Scientist: The target is a bacterial DUF5655 domain-containing protein: MRSIVEYLERVQILIKELSRVEIERYEEQVLSEERGNLRIRLRFFDNSLLEISEAIHIMKETFTWLSYRYHYQNPDGSIIFRYDNTPHHPDVDTYPDHKHVGESVINAARPGIEKVLSEVKEHIKSKG
The starting design is an 82-residue minibinder: MRADYRVTFRFENGTVVTEDFPGIDPDDLRRELARIVARVPGSPHVRVPEQVPLPARLFSHTVPVTDDGEEVRITIDIERID

A model of the two together, with the target as the first chain:
């Protein structure tokens, strides 16, 4: 994968293949061949919500996520999990990368959109 | 799936062009967008992704284009209005 446009197109395919989900917001910005922003808001059939935000820099085939946030919540707005790299938790081993599970913060590397979608699907499946 | 869409082109110089597409499916809308984009100055640098538009309530795509030797941004907003 060599460009932001190519990456954004692959994300669109991944989201388009989802079933029983409403895409409430799909925002993308191509700043250059190597720089882009992405913001997606997905409402699943059980009314749970996933928000995806990414700021990406590609340099010589190396992807760097300058920032990311994958936030999954119940219909009432309470958090189920969130992955982000906001540097507010210097005590985790994966700093600045971390995961919120409810009110707890634990070690986690960036999972990527595909893994986050799988985790959401597993959460929904476990409720039913 | 067919829906009603409002497409807004926002140019960095402040120009805004809006058009409604009632009862259109996403593939037909993509073809209409490609035709419109082809008429924009500097359009050879603008790529309409094959998978756009998605059937989203709000889709927004911002891309740089070249106009008279200057790089400017355009934003394409696609909103479901049904």
How does it sit?

Colleague: All structures and outcomes here are computed, so they are plausible but untested. The binder's third strand pairs with a target strand, with L58, S60 and T62 making backbone hydrogen bonds along the target's E24 to V30. The preceding binder loop lies against the start of that strand and a neighboring helix. Each step is compared with the best design so far, the reference.

Scientist: Does V52L tighten or loosen predicted binding?

Colleague: Seemingly neither, so the reference stays. The binder's loop valine only grazes the target's Q12, and leucine finds no lasting contact.

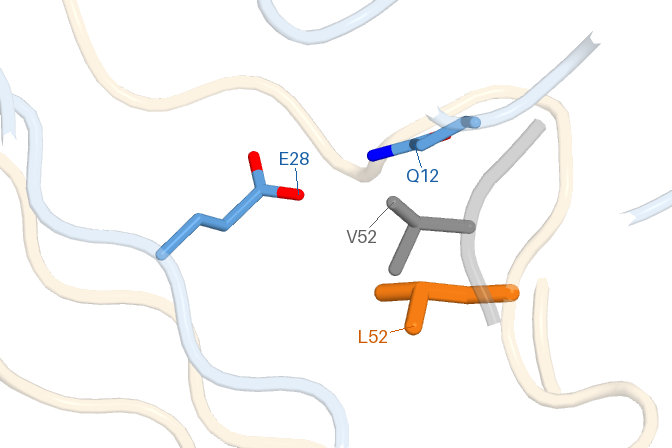
V52L near target Q12 and E28, with the old side chain gray, the new one orange and target residues blue. These views use one predicted model apiece and draw its polar contacts as dashes; only those that persist from model to model count as bonds in the text.

Scientist: Should I worry about S60H?

Colleague: Yes, binding is predicted to worsen greatly. Serine sits mid-strand, bonding through its backbone to the target's Y26 and E28 and touching E27. Histidine yields no reliable pose, perhaps because its ring crowds the paired strands.

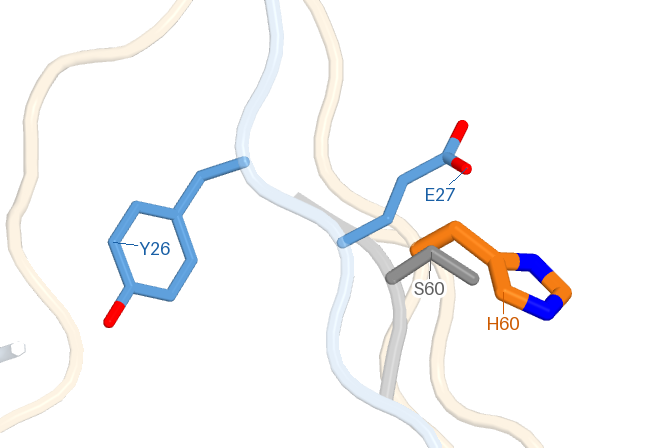
S60H beside target Y26 and E27.

Scientist: Is E50K+H61F predicted to improve on the reference?

Colleague: No, it is a setback. Loop position 50 has no stable contact either way. On the strand, phenylalanine cannot keep histidine's hydrogen bond to the target's E28 and meets L31 instead. The binder shifts, gaining a salt bridge to the target's E9 but losing one to E22. Neither swap can be blamed alone.

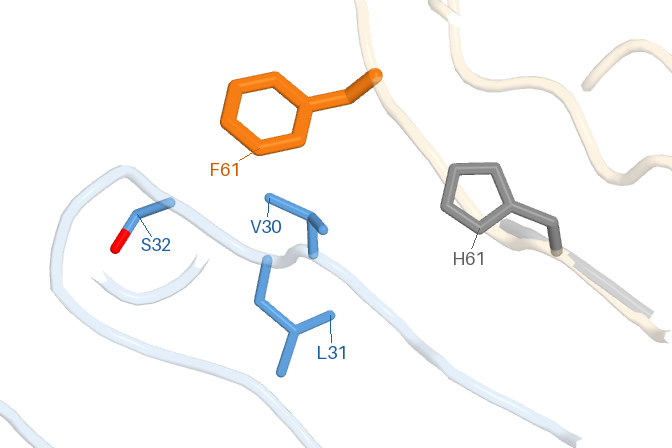
H61F with target V30, L31 and S32, the old binder overlaid on the new pose.

Scientist: Does L58D strengthen or weaken binding?

Colleague: It is predicted to weaken it severely. Leucine's backbone pairs with the target's E24 and Y26, while aspartate leaves no convincing pose. A negative charge plausibly suits this glutamate-rich strand poorly.

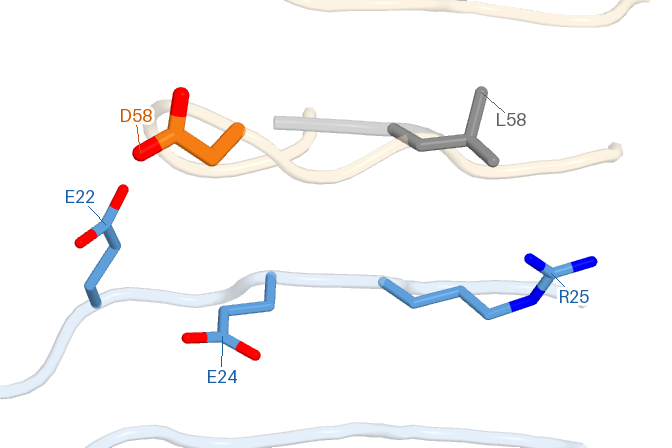
L58D overlaid on the earlier pose, with target E22, E24 and R25.

Scientist: Might A56H wreck binding?

Colleague: Yes, a large loss is predicted. This loop alanine rests on the target's I23, and with histidine the model finds no dependable placement. A polar ring may fit badly against that hydrophobic side chain.

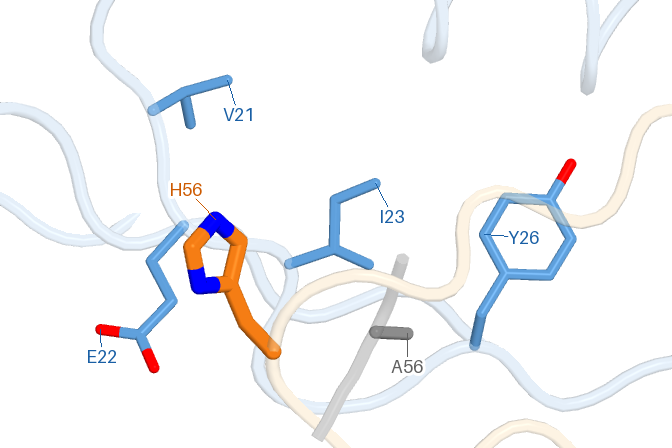
A56H overlaid on the earlier pose, with target V21, E22, I23 and Y26.

Scientist: Would F59P be an improvement?

Colleague: No, it is predicted to be far worse, with no trustworthy pose. Proline removes the ring lying against the target's Y26. It also lacks a backbone NH, which probably disrupts the binder's strand.

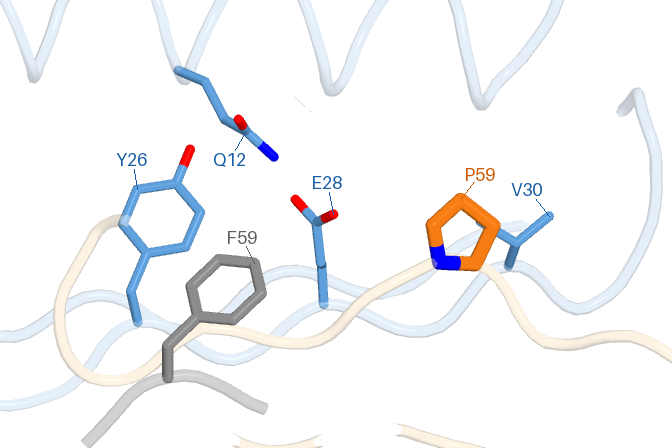
F59P overlaid on the earlier pose, with target Q12, Y26, E28 and V30.

Scientist: With L58I, is the grip tighter or looser?

Colleague: Much looser, the model suggests. No clear pose replaces leucine's pairing with the target's E24 and Y26. Isoleucine normally suits strands, so the contacts don't explain this, though branching close to the backbone may matter.

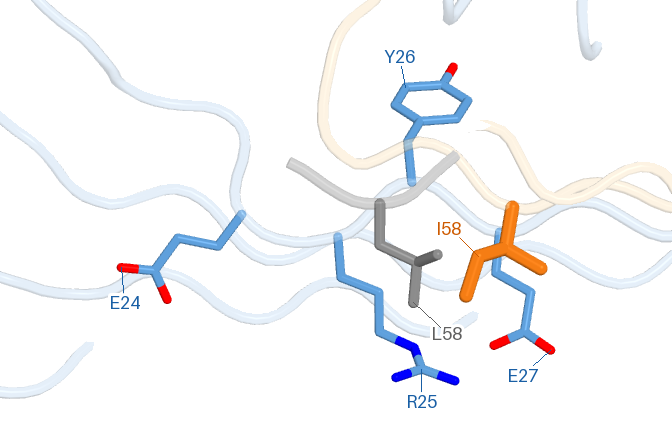
L58I overlaid on the earlier pose, with target E24 through E27.

Scientist: Is F59R cause for concern?

Colleague: Yes, predicted binding falls. Position 59 leaves the target's Y26 and pairs with E28 and V30, as the binder's T62 did, suggesting that the strand slips out of register. The binder's R57 also loses its salt bridge to the target's E22.

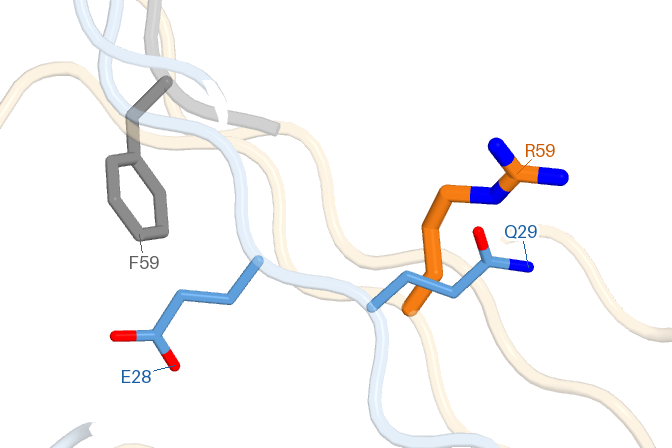
F59R with target E28 and Q29, the old binder overlaid on the new pose.

Scientist: Does F59L beat the reference?

Colleague: No, it is predicted to bind less well. Leucine still touches the target's Y26, but a flat aromatic ring probably covers that tyrosine better.

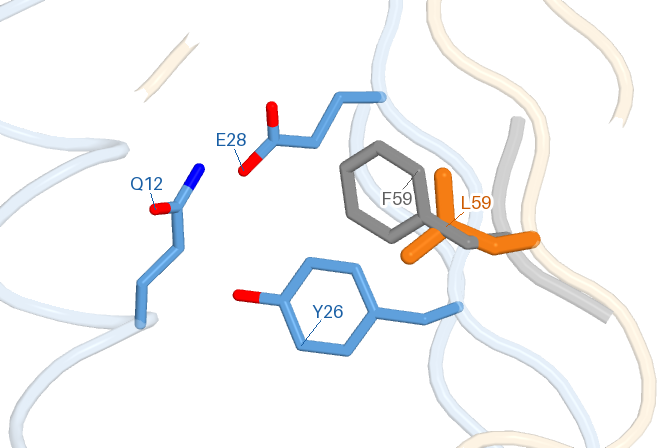
F59L among target Q12, Y26 and E28.

Scientist: Does T62S tighten or loosen things?

Colleague: It tightens them in the prediction and becomes the reference. Serine keeps threonine's backbone bonds to the target's E28 and V30 and its contact with Q29. The binder's V63 now touches the target's V30, and its R73 bonds to that residue's backbone. Dropping a methyl group may let the strand settle closer.

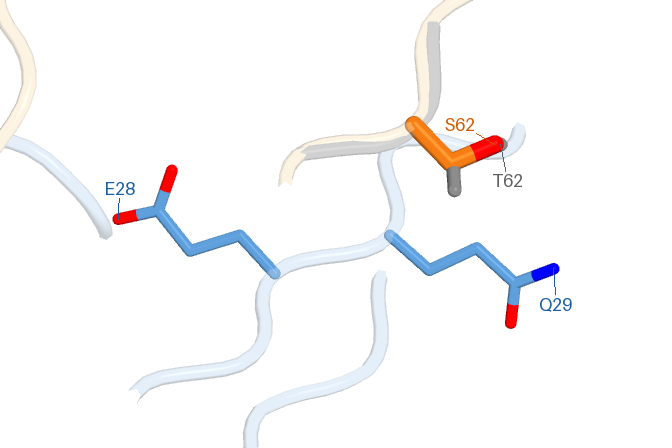
T62S beside target E28 and Q29.

Scientist: I'm worried P49S+L58F might hurt. Should I be?

Colleague: No, predicted binding improves, and both swaps carry forward. Loop position 49 has no lasting contact before or after. Phenylalanine loses the backbone bond to the target's E24 but keeps Y26 and lies against R25 and E27, whose long side chains can support a ring. The binder's Q51 and F59 also gain contacts. The ring is a plausible cause, but it isn't tested alone.

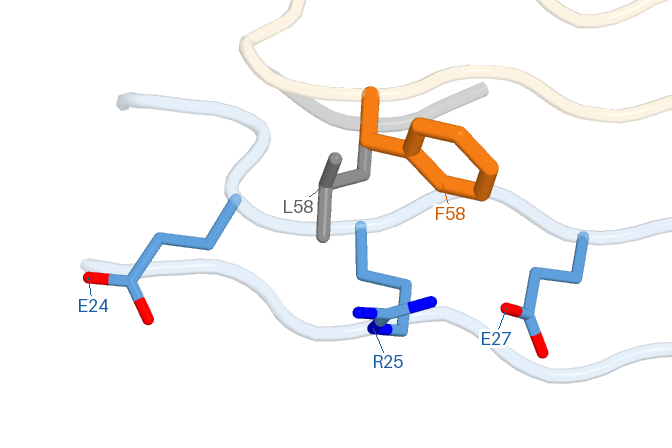
L58F beside target E24, R25 and E27.

Scientist: Is F59S an advance on that?

Colleague: No, the prediction is much poorer, with no credible pose. Phenylalanine now touches both Y26 and E28 on the target, and serine is presumably too small to cover them.

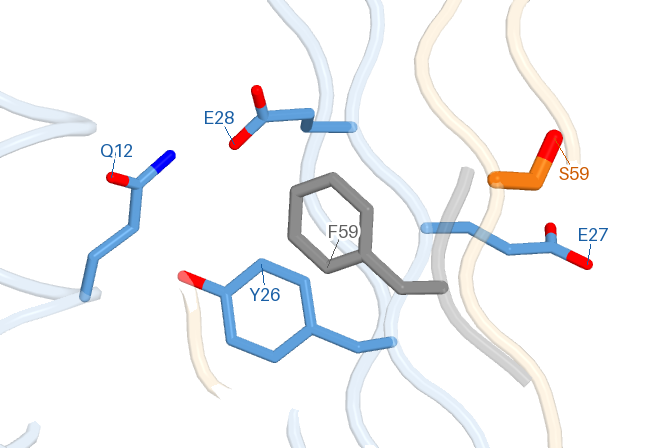
F59S with target Q12, Y26, E27 and E28.

Scientist: Is binding stronger or weaker with R47A+Q51K?

Colleague: Neither, by the prediction, so the reference stands. In the binder's loop, alanine loses arginine's contact with the target's V5. Lysine trades glutamine's contacts with E9, Q12 and I13 for a salt bridge to E28, while the binder's L54 takes over helix contacts from P53. Gains and losses may cancel.

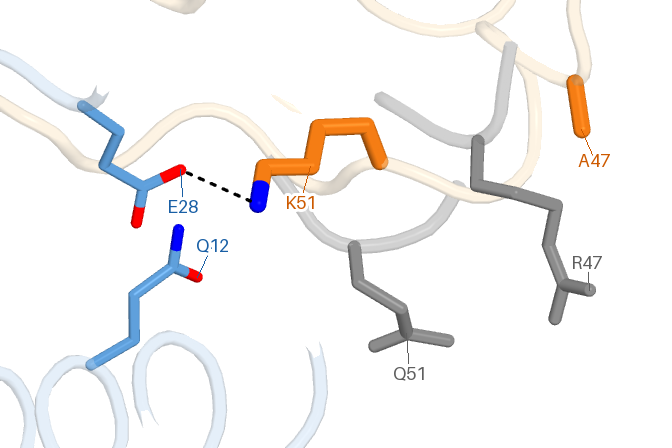
Q51K and R47A with target Q12 and E28, the old binder overlaid on the new pose.

Scientist: Could F59S+H61N+S62W spoil binding?

Colleague: Yes, a steep drop is predicted, with no reliable pose. These swaps alter strand residues that meet the target's Y26 and E28 through V30. F59S does comparable damage alone, so we learn little about the other two.

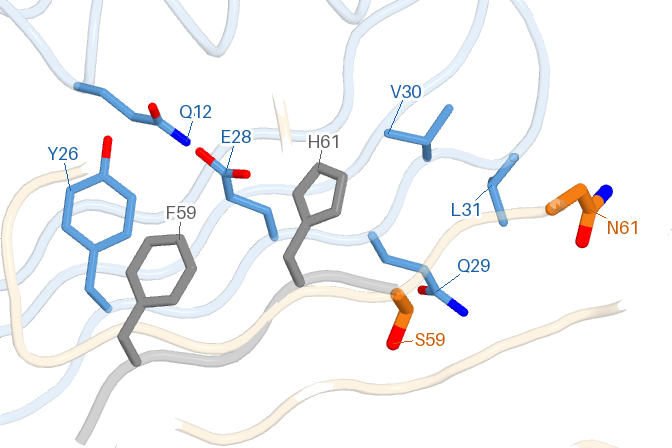
F59S and H61N overlaid on the earlier pose, with target Q12, Y26 and E28 through L31.

Scientist: Does R30E+E50Q improve on the reference?

Colleague: No, they are predicted to be roughly equal, and neither swap is kept. R30E removes a positive charge on the binder's helix near the target's K16, but glutamate forms no stable salt bridge. Loop position 50 loses its faint contact with K16. Relieving that repulsion brings no evident net gain in this pair.

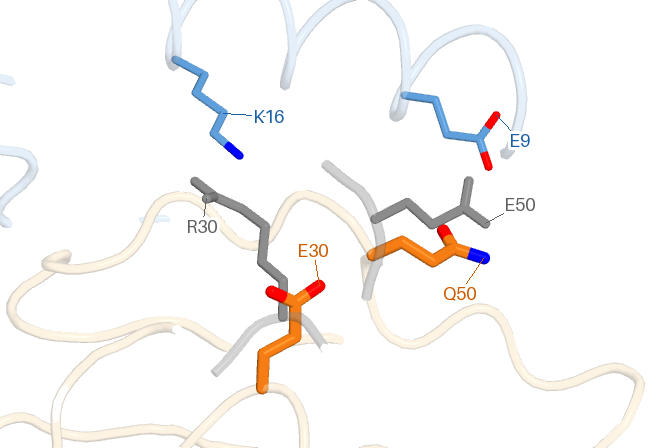
R30E and E50Q near target E9 and K16.

Scientist: Does A56N tighten or loosen the hold?

Colleague: It loosens it in the model. Where alanine rests on the target's I23, asparagine hydrogen-bonds to that residue's backbone and touches E22. The binder's Q51, R57 and F59 lose contacts, so the added bonds may come at the expense of the surrounding fit.

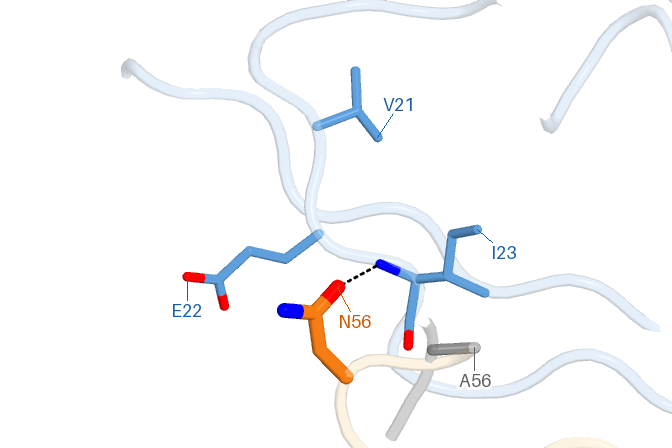
A56N beside target V21, E22 and I23.

Scientist: Should Q51N worry me?

Colleague: No, it is expected to enhance binding and becomes the reference. Glutamine touches E9, Q12 and I13 on the target's helix, while the shorter asparagine keeps only I13. The contacts don't explain the gain.

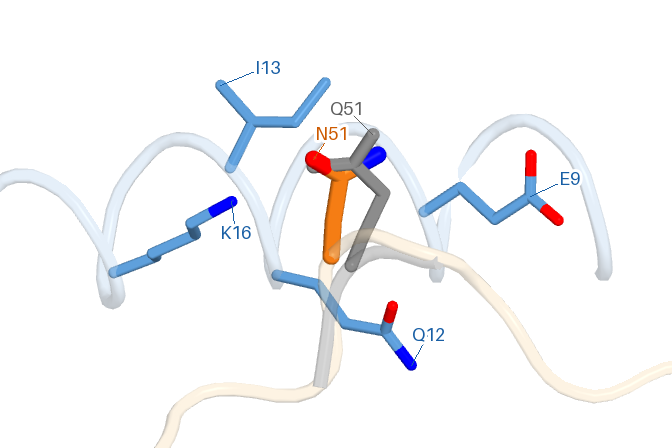
Q51N with target E9, Q12, I13 and K16.

Scientist: Is A56L+F58Y+D67V an improvement?

Colleague: Yes, a predicted improvement, and all are kept. Leucine preserves the contact with the target's I23, offering more hydrophobic surface. Tyrosine retains the Y26 backbone bond and E27 contact, though not R25. Strand position 67 has no stable contact either way. The binder's R47 gains contacts with the target's V5, E9 and Q12, including a salt bridge to E9, while its S49 loses a bond to Q12. No single swap can take the credit.

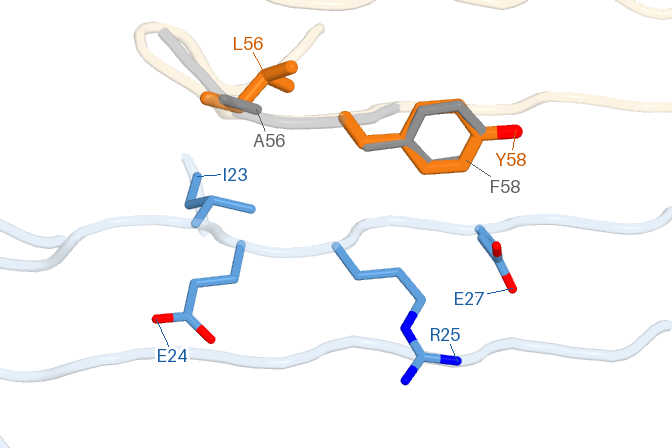
F58Y and A56L with target I23, E24, R25 and E27.

Scientist: Which design comes out best?

Colleague: That last one, predicted to bind far better than the start, with a confidently modelled interface. It carries P49S+Q51N+A56L+L58Y+T62S+D67V: MRADYRVTFRFENGTVVTEDFPGIDPDDLRRELARIVARVPGSPHVRVSENVPLPLRYFSHSVPVTVDGEEVRITIDIERID

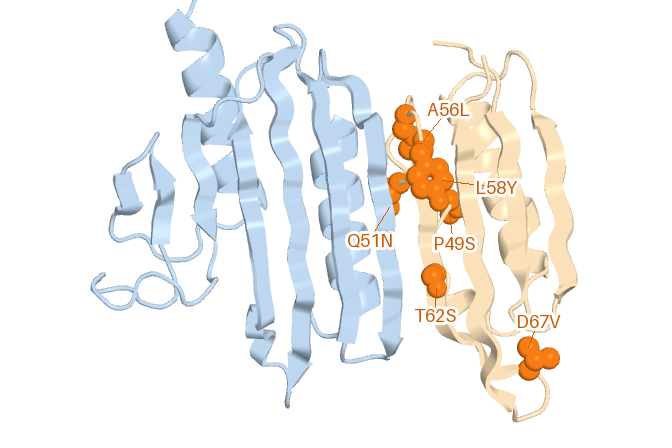
The final complex, with the target pale blue, the binder pale orange and changed side chains as orange spheres.

Scientist: So what does this target want?

Colleague: The predictions favor a binder strand paired in register with the target's I23 to V30. On the binder, that means phenylalanine at 59 against the target's Y26, small serines at 60 and 62, and histidine at 61 bonding to E28. An aromatic at 58 and a nonpolar residue at 56 appear in the best design, though their gains come alongside other swaps. The binder's R47 and R57 form salt bridges with the target's E9 and E22, while its N51 and P53 lie against the helix.

The predictions argue against histidine or asparagine at 56, aspartate or isoleucine at 58, histidine at 60, and every replacement tried for F59. Additional hydrogen bonds or salt bridges seem to matter less than preserving the fit of the paired strands.